The binder covered a largely helical surface on an HTH iclR-type domain-containing protein from a Candidatus Bathyarchaeota archaeon. Aromatic and aliphatic side chains made up much of this surface, with lysines and polar residues among them. All structures and outcomes described here were computed, and every statement about binding is a prediction rather than a measurement.

Target sequence: MVEWEQALEDISPTTSQFKVLVYLSFKGATQPTDISEQTGIPAGTVRPALRTLLEKGYVKQNEDSSYYSLIPFTEIVSHLYSVVKK

Starting design: SNNLSKEEKEELRKEVEKYEEFAEREFEKIARKIEEVGGEKRRIGREQLREARELIRFILKVAKERGSVKNFKLAKELLELFKINFYAYLN

Structure prediction before any mutation:
Amino acid sequence: MVEWEQALEDISPTTSQFKVLVYLSFKGATQPTDISEQTGIPAGTVRPALRTLLEKGYVKQNEDSSYYSLIPFTEIVSHLYSVVKK
Amino acid sequence: SNNLSKEEKEELRKEVEKYEEFAEREFEKIARKIEEVGGEKRRIGREQLREARELIRFILKVAKERGSVKNFKLAKELLELFKINFYAYLN
Repeated sequence: MVEWEQALEDISPTTSQFKVLVYLSFKGATQPTDISEQTGIPAGTVRPALRTLLEKGYVKQNEDSSYYSLIPFTEIVSHLYSVVKK
Repeated sequence: SNNLSKEEKEELRKEVEKYEEFAEREFEKIARKIEEVGGEKRRIGREQLREARELIRFILKVAKERGSVKNFKLAKELLELFKINFYAYLN
């Protein structure tokens, strides 16, 4: 079992990495170009964010190059409560 | 921050209260759009909206109670992120 509260402490909520992760937790499996189009984050920012999220183990990549979050939205919300309560 | 004057804290509280009203109106718009979609999208959207809405209310309450510019800024950034994500989800 993965303890997502500890995992998410290495990503600030203000970063593009966090925004991309939240988007994927909402939408599900999404191609990088679609992520960029839907969020308004430039593709040159989205792709490095996805690589970092992959390296951290927070997302996976499908064979068709779409990405999906391993962290459910409810766990991201729980983390944010923790950040605010500190 | 912790160094706000009494007057600055009161101004922040008033700004947060105005923003609380704005945020609720934005969530009501999203709620209406969720009800327009059907099936599993609507069911999941209702739950995600409830979680996001409760979180924003909590952050704004903390910002108001502590006079915290940092938490107020966080709430504003998160609301905009959630709005983008909900409208993308509902397309």

The 91-residue minibinder engaged the target through two helices. Helix 2 ran along target F73, T74, V77, L80, Y81 and V84, while helix 3 covered target K19, V22, Y23 and F26. Each round made one or two replacements in the running best, initially the starting design.

## Round 1: F58L and N85L

With F58L and N85L together, predicted binding was greatly reduced. Binder F58, on helix 2, had rested against target Y81, V84 and K85, and binder N85, on helix 3, against target Y23 and F26. The variant could not be placed reliably on the target. Either the loss of the aromatic ring or the bulkier side chain at 85 may have been responsible.

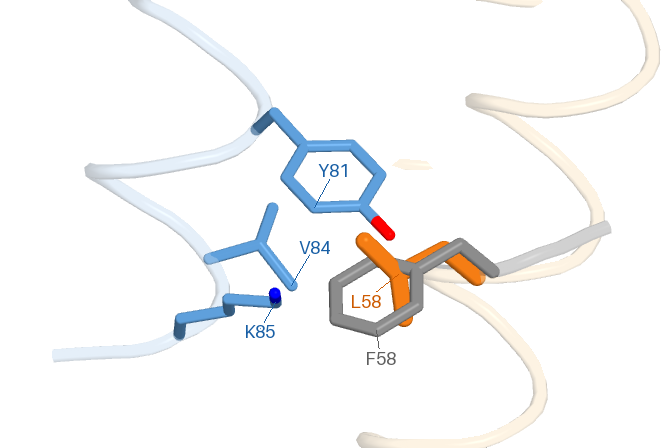
F58L beside target Y81, V84 and K85, with the old side chain in gray, the new one in orange and target residues in blue. These views use one predicted model apiece and draw its polar contacts as dashes; the text goes by what most predictions agree on, which may be fewer bonds.

## Round 2: L81K

L81K underperformed by a wide margin in silico. The binder's helix 3 leucine had lain against target F18, K19 and V22, and with lysine the position of the binder became uncertain. A positive charge was probably ill suited to a patch that offered two nonpolar side chains and a lysine of its own.

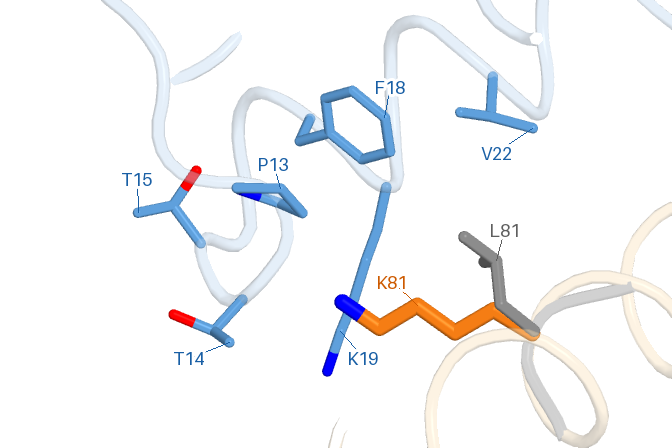
L81K, with the variant laid onto the earlier design's pose, near target P13, T14, T15, F18, K19 and V22.

## Round 3: F82Y and A88M

The modelled interface deteriorated sharply with F82Y and A88M. On helix 3, binder F82 had contacted target F73, while binder A88 had touched target Q38 and made a backbone hydrogen bond to target K27. No dependable arrangement emerged for the variant. Both replacements added bulk, so crowding was plausible, but their effects could not be separated.

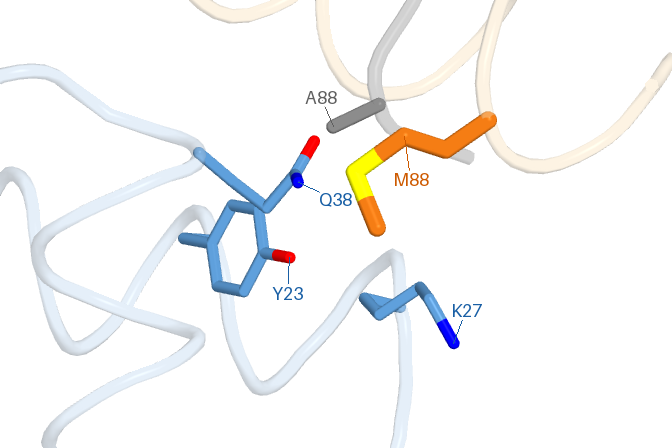
A88M beside target Y23, K27 and Q38.

## Round 4: L55M

The L55M variant was inferior by the score. Methionine met the same target residues from helix 2 as leucine had, namely V77, L80 and Y81, so the contacts did not explain the decline. Its flexible, unbranched chain may have fitted this hydrophobic patch less snugly.

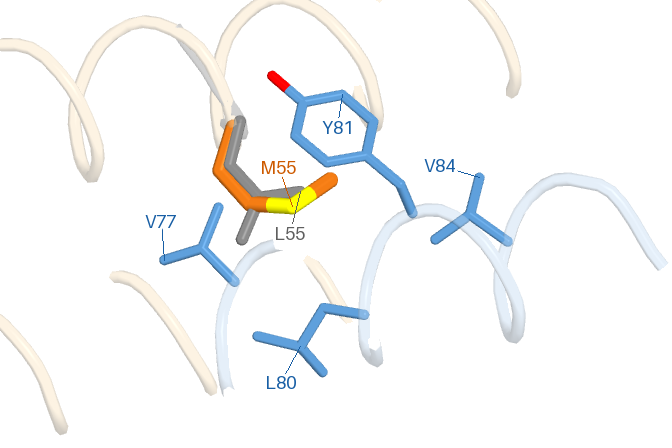
L55M beside target V77, L80, Y81 and V84.

## Round 5: F82V

F82V was expected to give a much weaker binder. Unlike phenylalanine, valine made no consistent contact with the target. Binder Q48 also lost target F73, and binder E51 lost its hold on target T74, including the hydrogen bond. New contacts elsewhere, among them a salt bridge from binder E77 to target K19, did not compensate. The large ring probably helped to seat both binder helices around target F73.

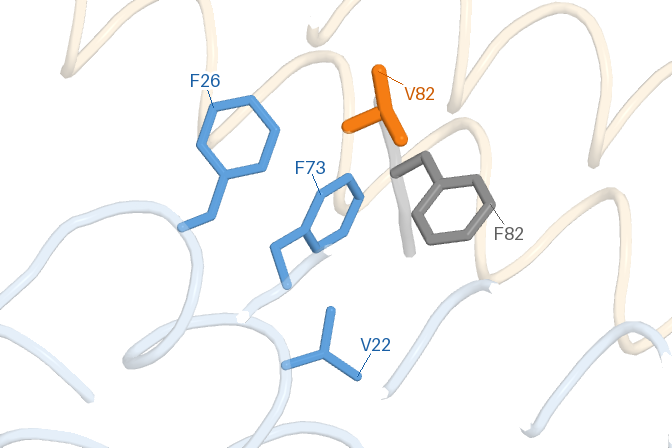
F82V beside target V22, F26 and F73.

## Round 6: L55N

Predicted binding fell steeply with L55N. Where binder L55 had covered target V77, L80 and Y81, asparagine left the complex without a well-defined arrangement. The two side chains are similar in size, which suggested that the cost lay in burying a polar amide against a hydrophobic surface.

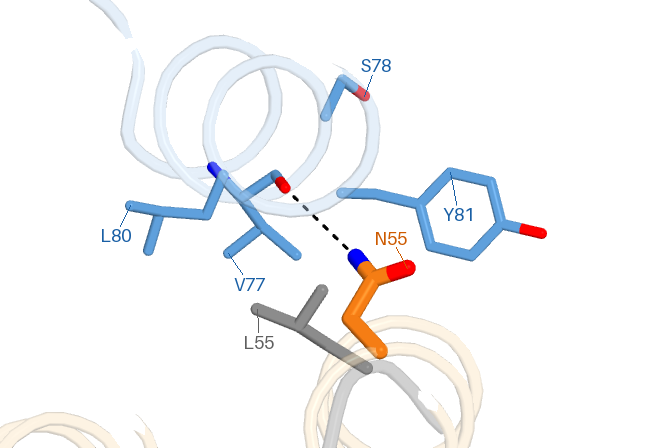
L55N beside target V77, S78, L80 and Y81.

## Round 7: L78N and F86Y

Together, L78N and F86Y were far inferior by the score. On helix 3, binder L78 had pressed against target L80, whereas asparagine only grazed target F18 and L80. Tyrosine at binder position 86 kept the contact with target F26, and binder E51 lost its close fit against target T74. The weakened hydrophobic contact at 78 was a plausible cause, although the tyrosine could have contributed.

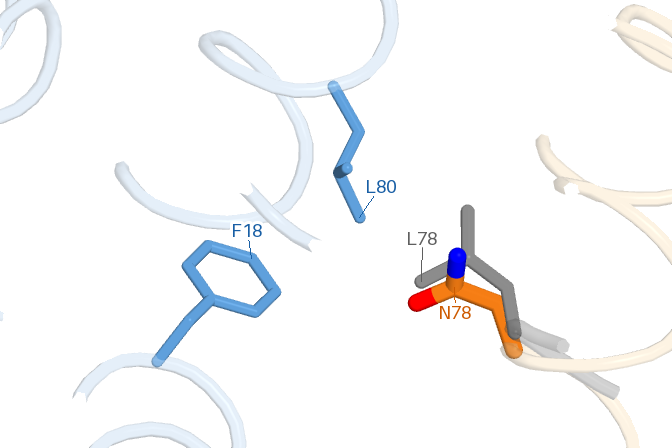
L78N beside target F18 and L80.

## Round 8: L55I and R66H

L55I with R66H left predicted binding essentially unchanged, and neither was kept. Isoleucine preserved the contacts with target V77, L80 and Y81, consistent with a preference for a branched hydrocarbon at binder position 55. Farther along helix 2, arginine had only skimmed the target's last three residues, while histidine settled against target K86. Binder N71 gained a hydrogen bond to the backbone of target K85 and binder L74 reached target P13, but binder F58 lost target K85.

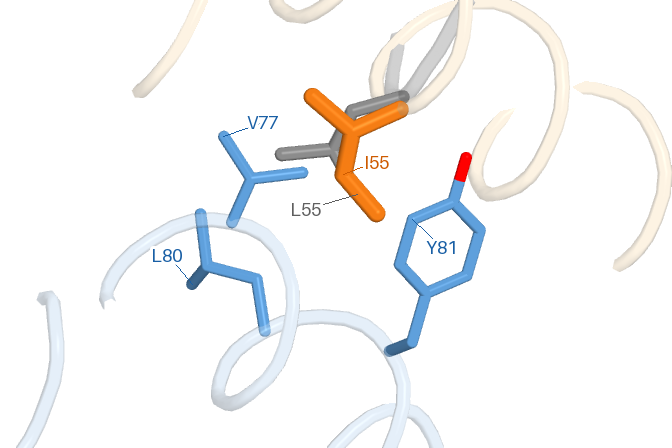
L55I beside target V77, L80 and Y81.

## Round 9: L78K

With L78K, the modelled interface deteriorated severely. Leucine had supplied a nonpolar partner for target L80, and the lysine variant had no convincing placement. Because this replacement came alone, it supported the inference from round 7 that binder position 78 needed a hydrophobic side chain.

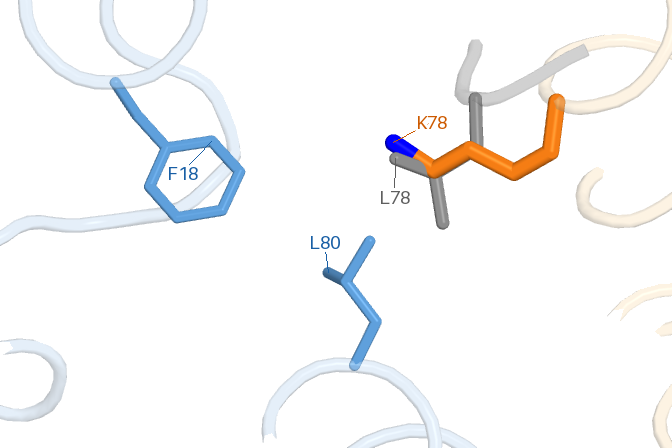
L78K beside target F18 and L80.

## Round 10: R57K and Y89F

The variant carrying R57K and Y89F outperformed the starting design in silico and became the running best. Neither arginine nor lysine at binder position 57, on helix 2, made lasting contact with the target. Near the end of helix 3, binder Y89 had leaned on target F26, whereas phenylalanine only brushed target F26 and K27. These contacts did not account for the gain, and neither replacement could be credited alone.

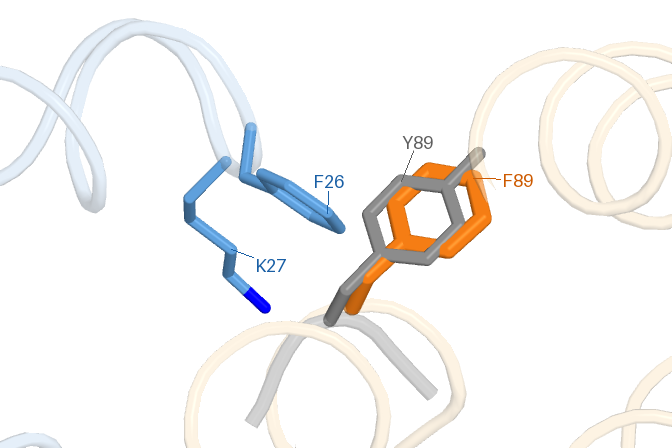
Y89F beside target F26 and K27.

## Round 11: E51Q and F58E

Predicted binding was reduced by E51Q and F58E. Glutamine at binder position 51, on helix 2, retained the hydrogen bond to target T74 and also reached target V77. Glutamate at 58 kept target Y81 but gave up target V84 and K85, while binder L55 gained a backbone hydrogen bond to target Y81. The loss of the ring's broad nonpolar surface seemed the likelier cause, though it was not tested separately.

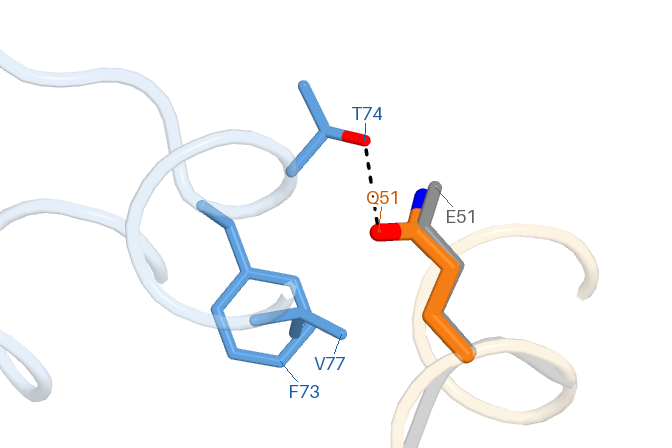
E51Q beside target F73, T74 and V77.

## Round 12: N85A

N85A improved predicted binding and was carried into the running best. Alanine still touched target Y23 and F26, and binder I84 gained contacts with target Y23 and T39. Binder A88 exchanged its backbone hydrogen bond to target K27 for nonpolar contact with that residue. A methyl group probably let helix 3 settle more closely against the two rings, a reading that would also fit the result with leucine in round 1.

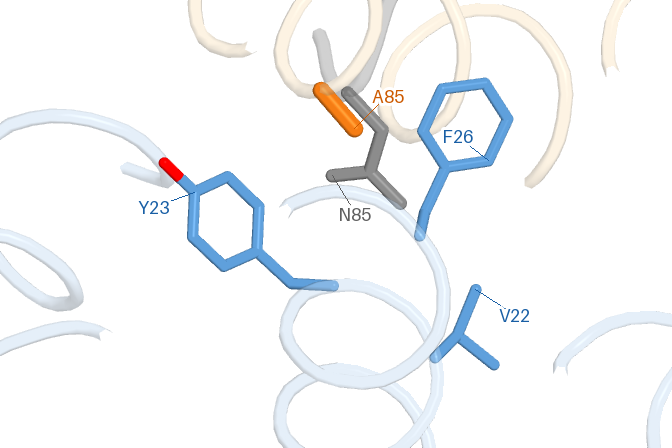
N85A beside target V22, Y23 and F26.

## Round 13: N71M and I84T

The combination of N71M and I84T underperformed the running best in silico. On helix 3, methionine at 71 made firmer contact with target V84 than asparagine had. However, binder I84 had spanned target Y23, Q38 and T39, and threonine retained only Q38. The smaller, more polar side chain may have cost more than the methionine added.

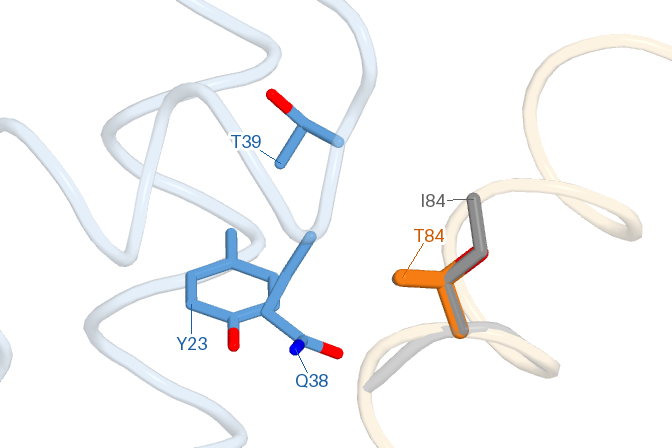
I84T beside target Y23, Q38 and T39.

## Round 14: E51L and A52G

E51L and A52G were about level with the running best by the score and were not retained. Leucine gave up the hydrogen bond to target T74 but lay against both target F73 and T74. At the next position on helix 2, glycine approached target F73 only lightly, as alanine had. The hydrogen bond therefore appeared dispensable, perhaps because nonpolar contact took its place.

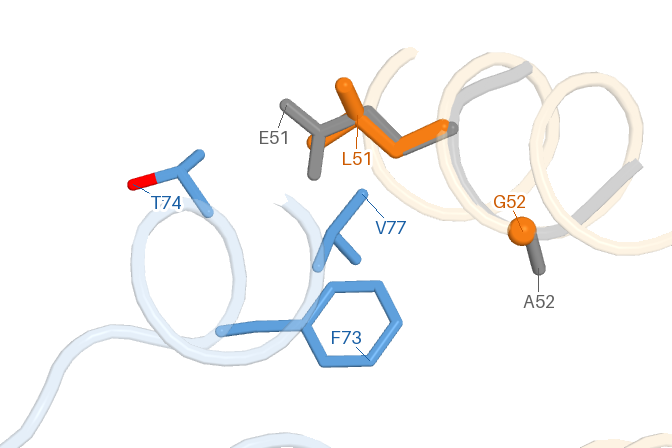
E51L and A52G beside target F73, T74 and V77.

## Round 15: G45A and Q48K

With G45A and Q48K, the design was expected to be a stronger binder, and it became the running best. Binder position 45 stayed clear of the target, and lysine at 48 met target F26 and F73 just as glutamine had. The contacts thus left the gain unexplained. Alanine may have stabilized helix 2, or the long lysine chain may have suited the two rings.

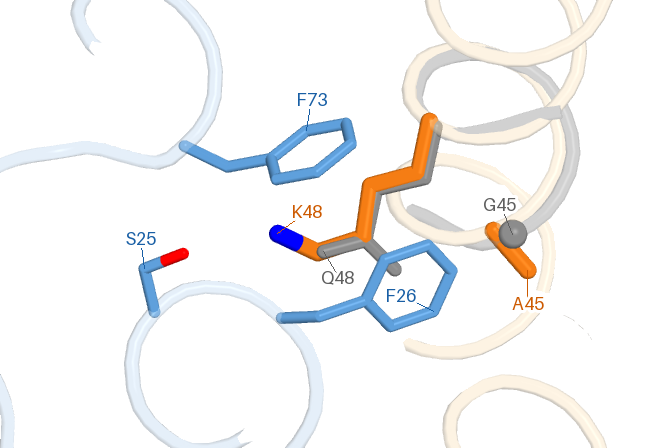
Q48K and G45A near target S25, F26 and F73.

## Round 16: A85G and F86Y

The modelled interface deteriorated with A85G and F86Y. Binder A85 had fitted against target Y23 and F26, but glycine made only glancing contact with them and with target K27. Tyrosine at 86 again stayed on target F26. Removing the methyl group probably loosened both the fit and the helix, although F86Y was never tried alone and may have shared the cost.

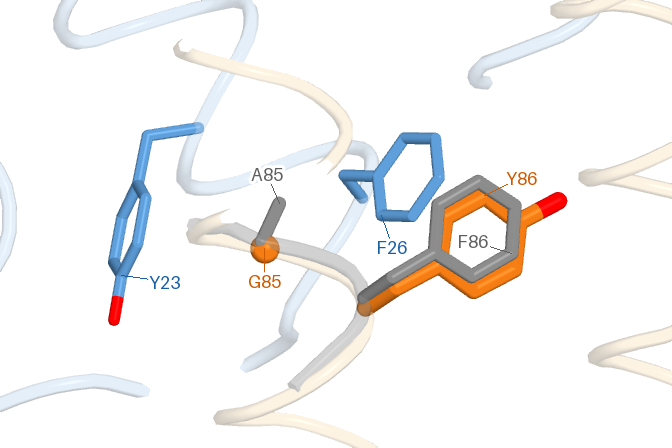
A85G and F86Y beside target Y23 and F26.

## The resulting design

The overall best was the round 15 design, which carried G45A, Q48K, R57K, N85A and Y89F. It was far superior to the starting design by the score, and its interface was predicted with confidence.

Final design: SNNLSKEEKEELRKEVEKYEEFAEREFEKIARKIEEVGGEKRRIAREKLREARELIKFILKVAKERGSVKNFKLAKELLELFKIAFYAFLN

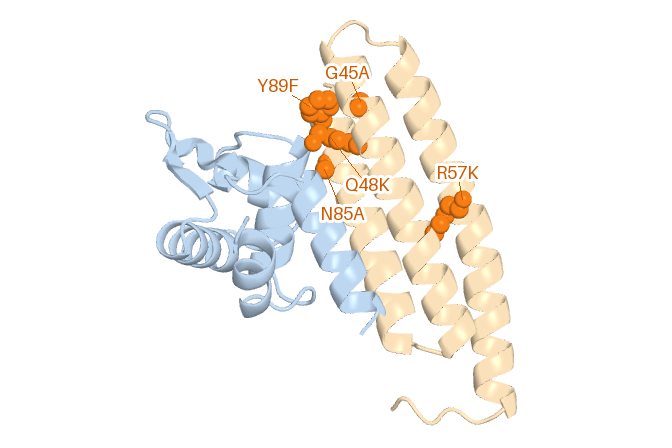
The whole final complex, with the target in pale blue, the binder in pale orange and the side chains that differ from the start as orange spheres.

On helix 2, the predictions favored a branched hydrophobic residue at binder position 55, against target V77, L80 and Y81, and, less certainly, phenylalanine at 58, against target Y81, V84 and K85. Binder position 51 appeared tolerant, and lysine at 48 was favored together with alanine at 45.

On helix 3, they favored leucine at 78 for target L80, leucine at 81 for the patch around target V22, and phenylalanine at 82 among target V22, F26 and F73. Target Y23 and F26 were best served by alanine at binder position 85, probably helped by isoleucine at 84. The changes to avoid, by these predictions, were polar or charged side chains at binder positions 55, 78 and 81, methionine at 55 and a small side chain at 82, with weaker evidence against glycine or a bulky residue at 85.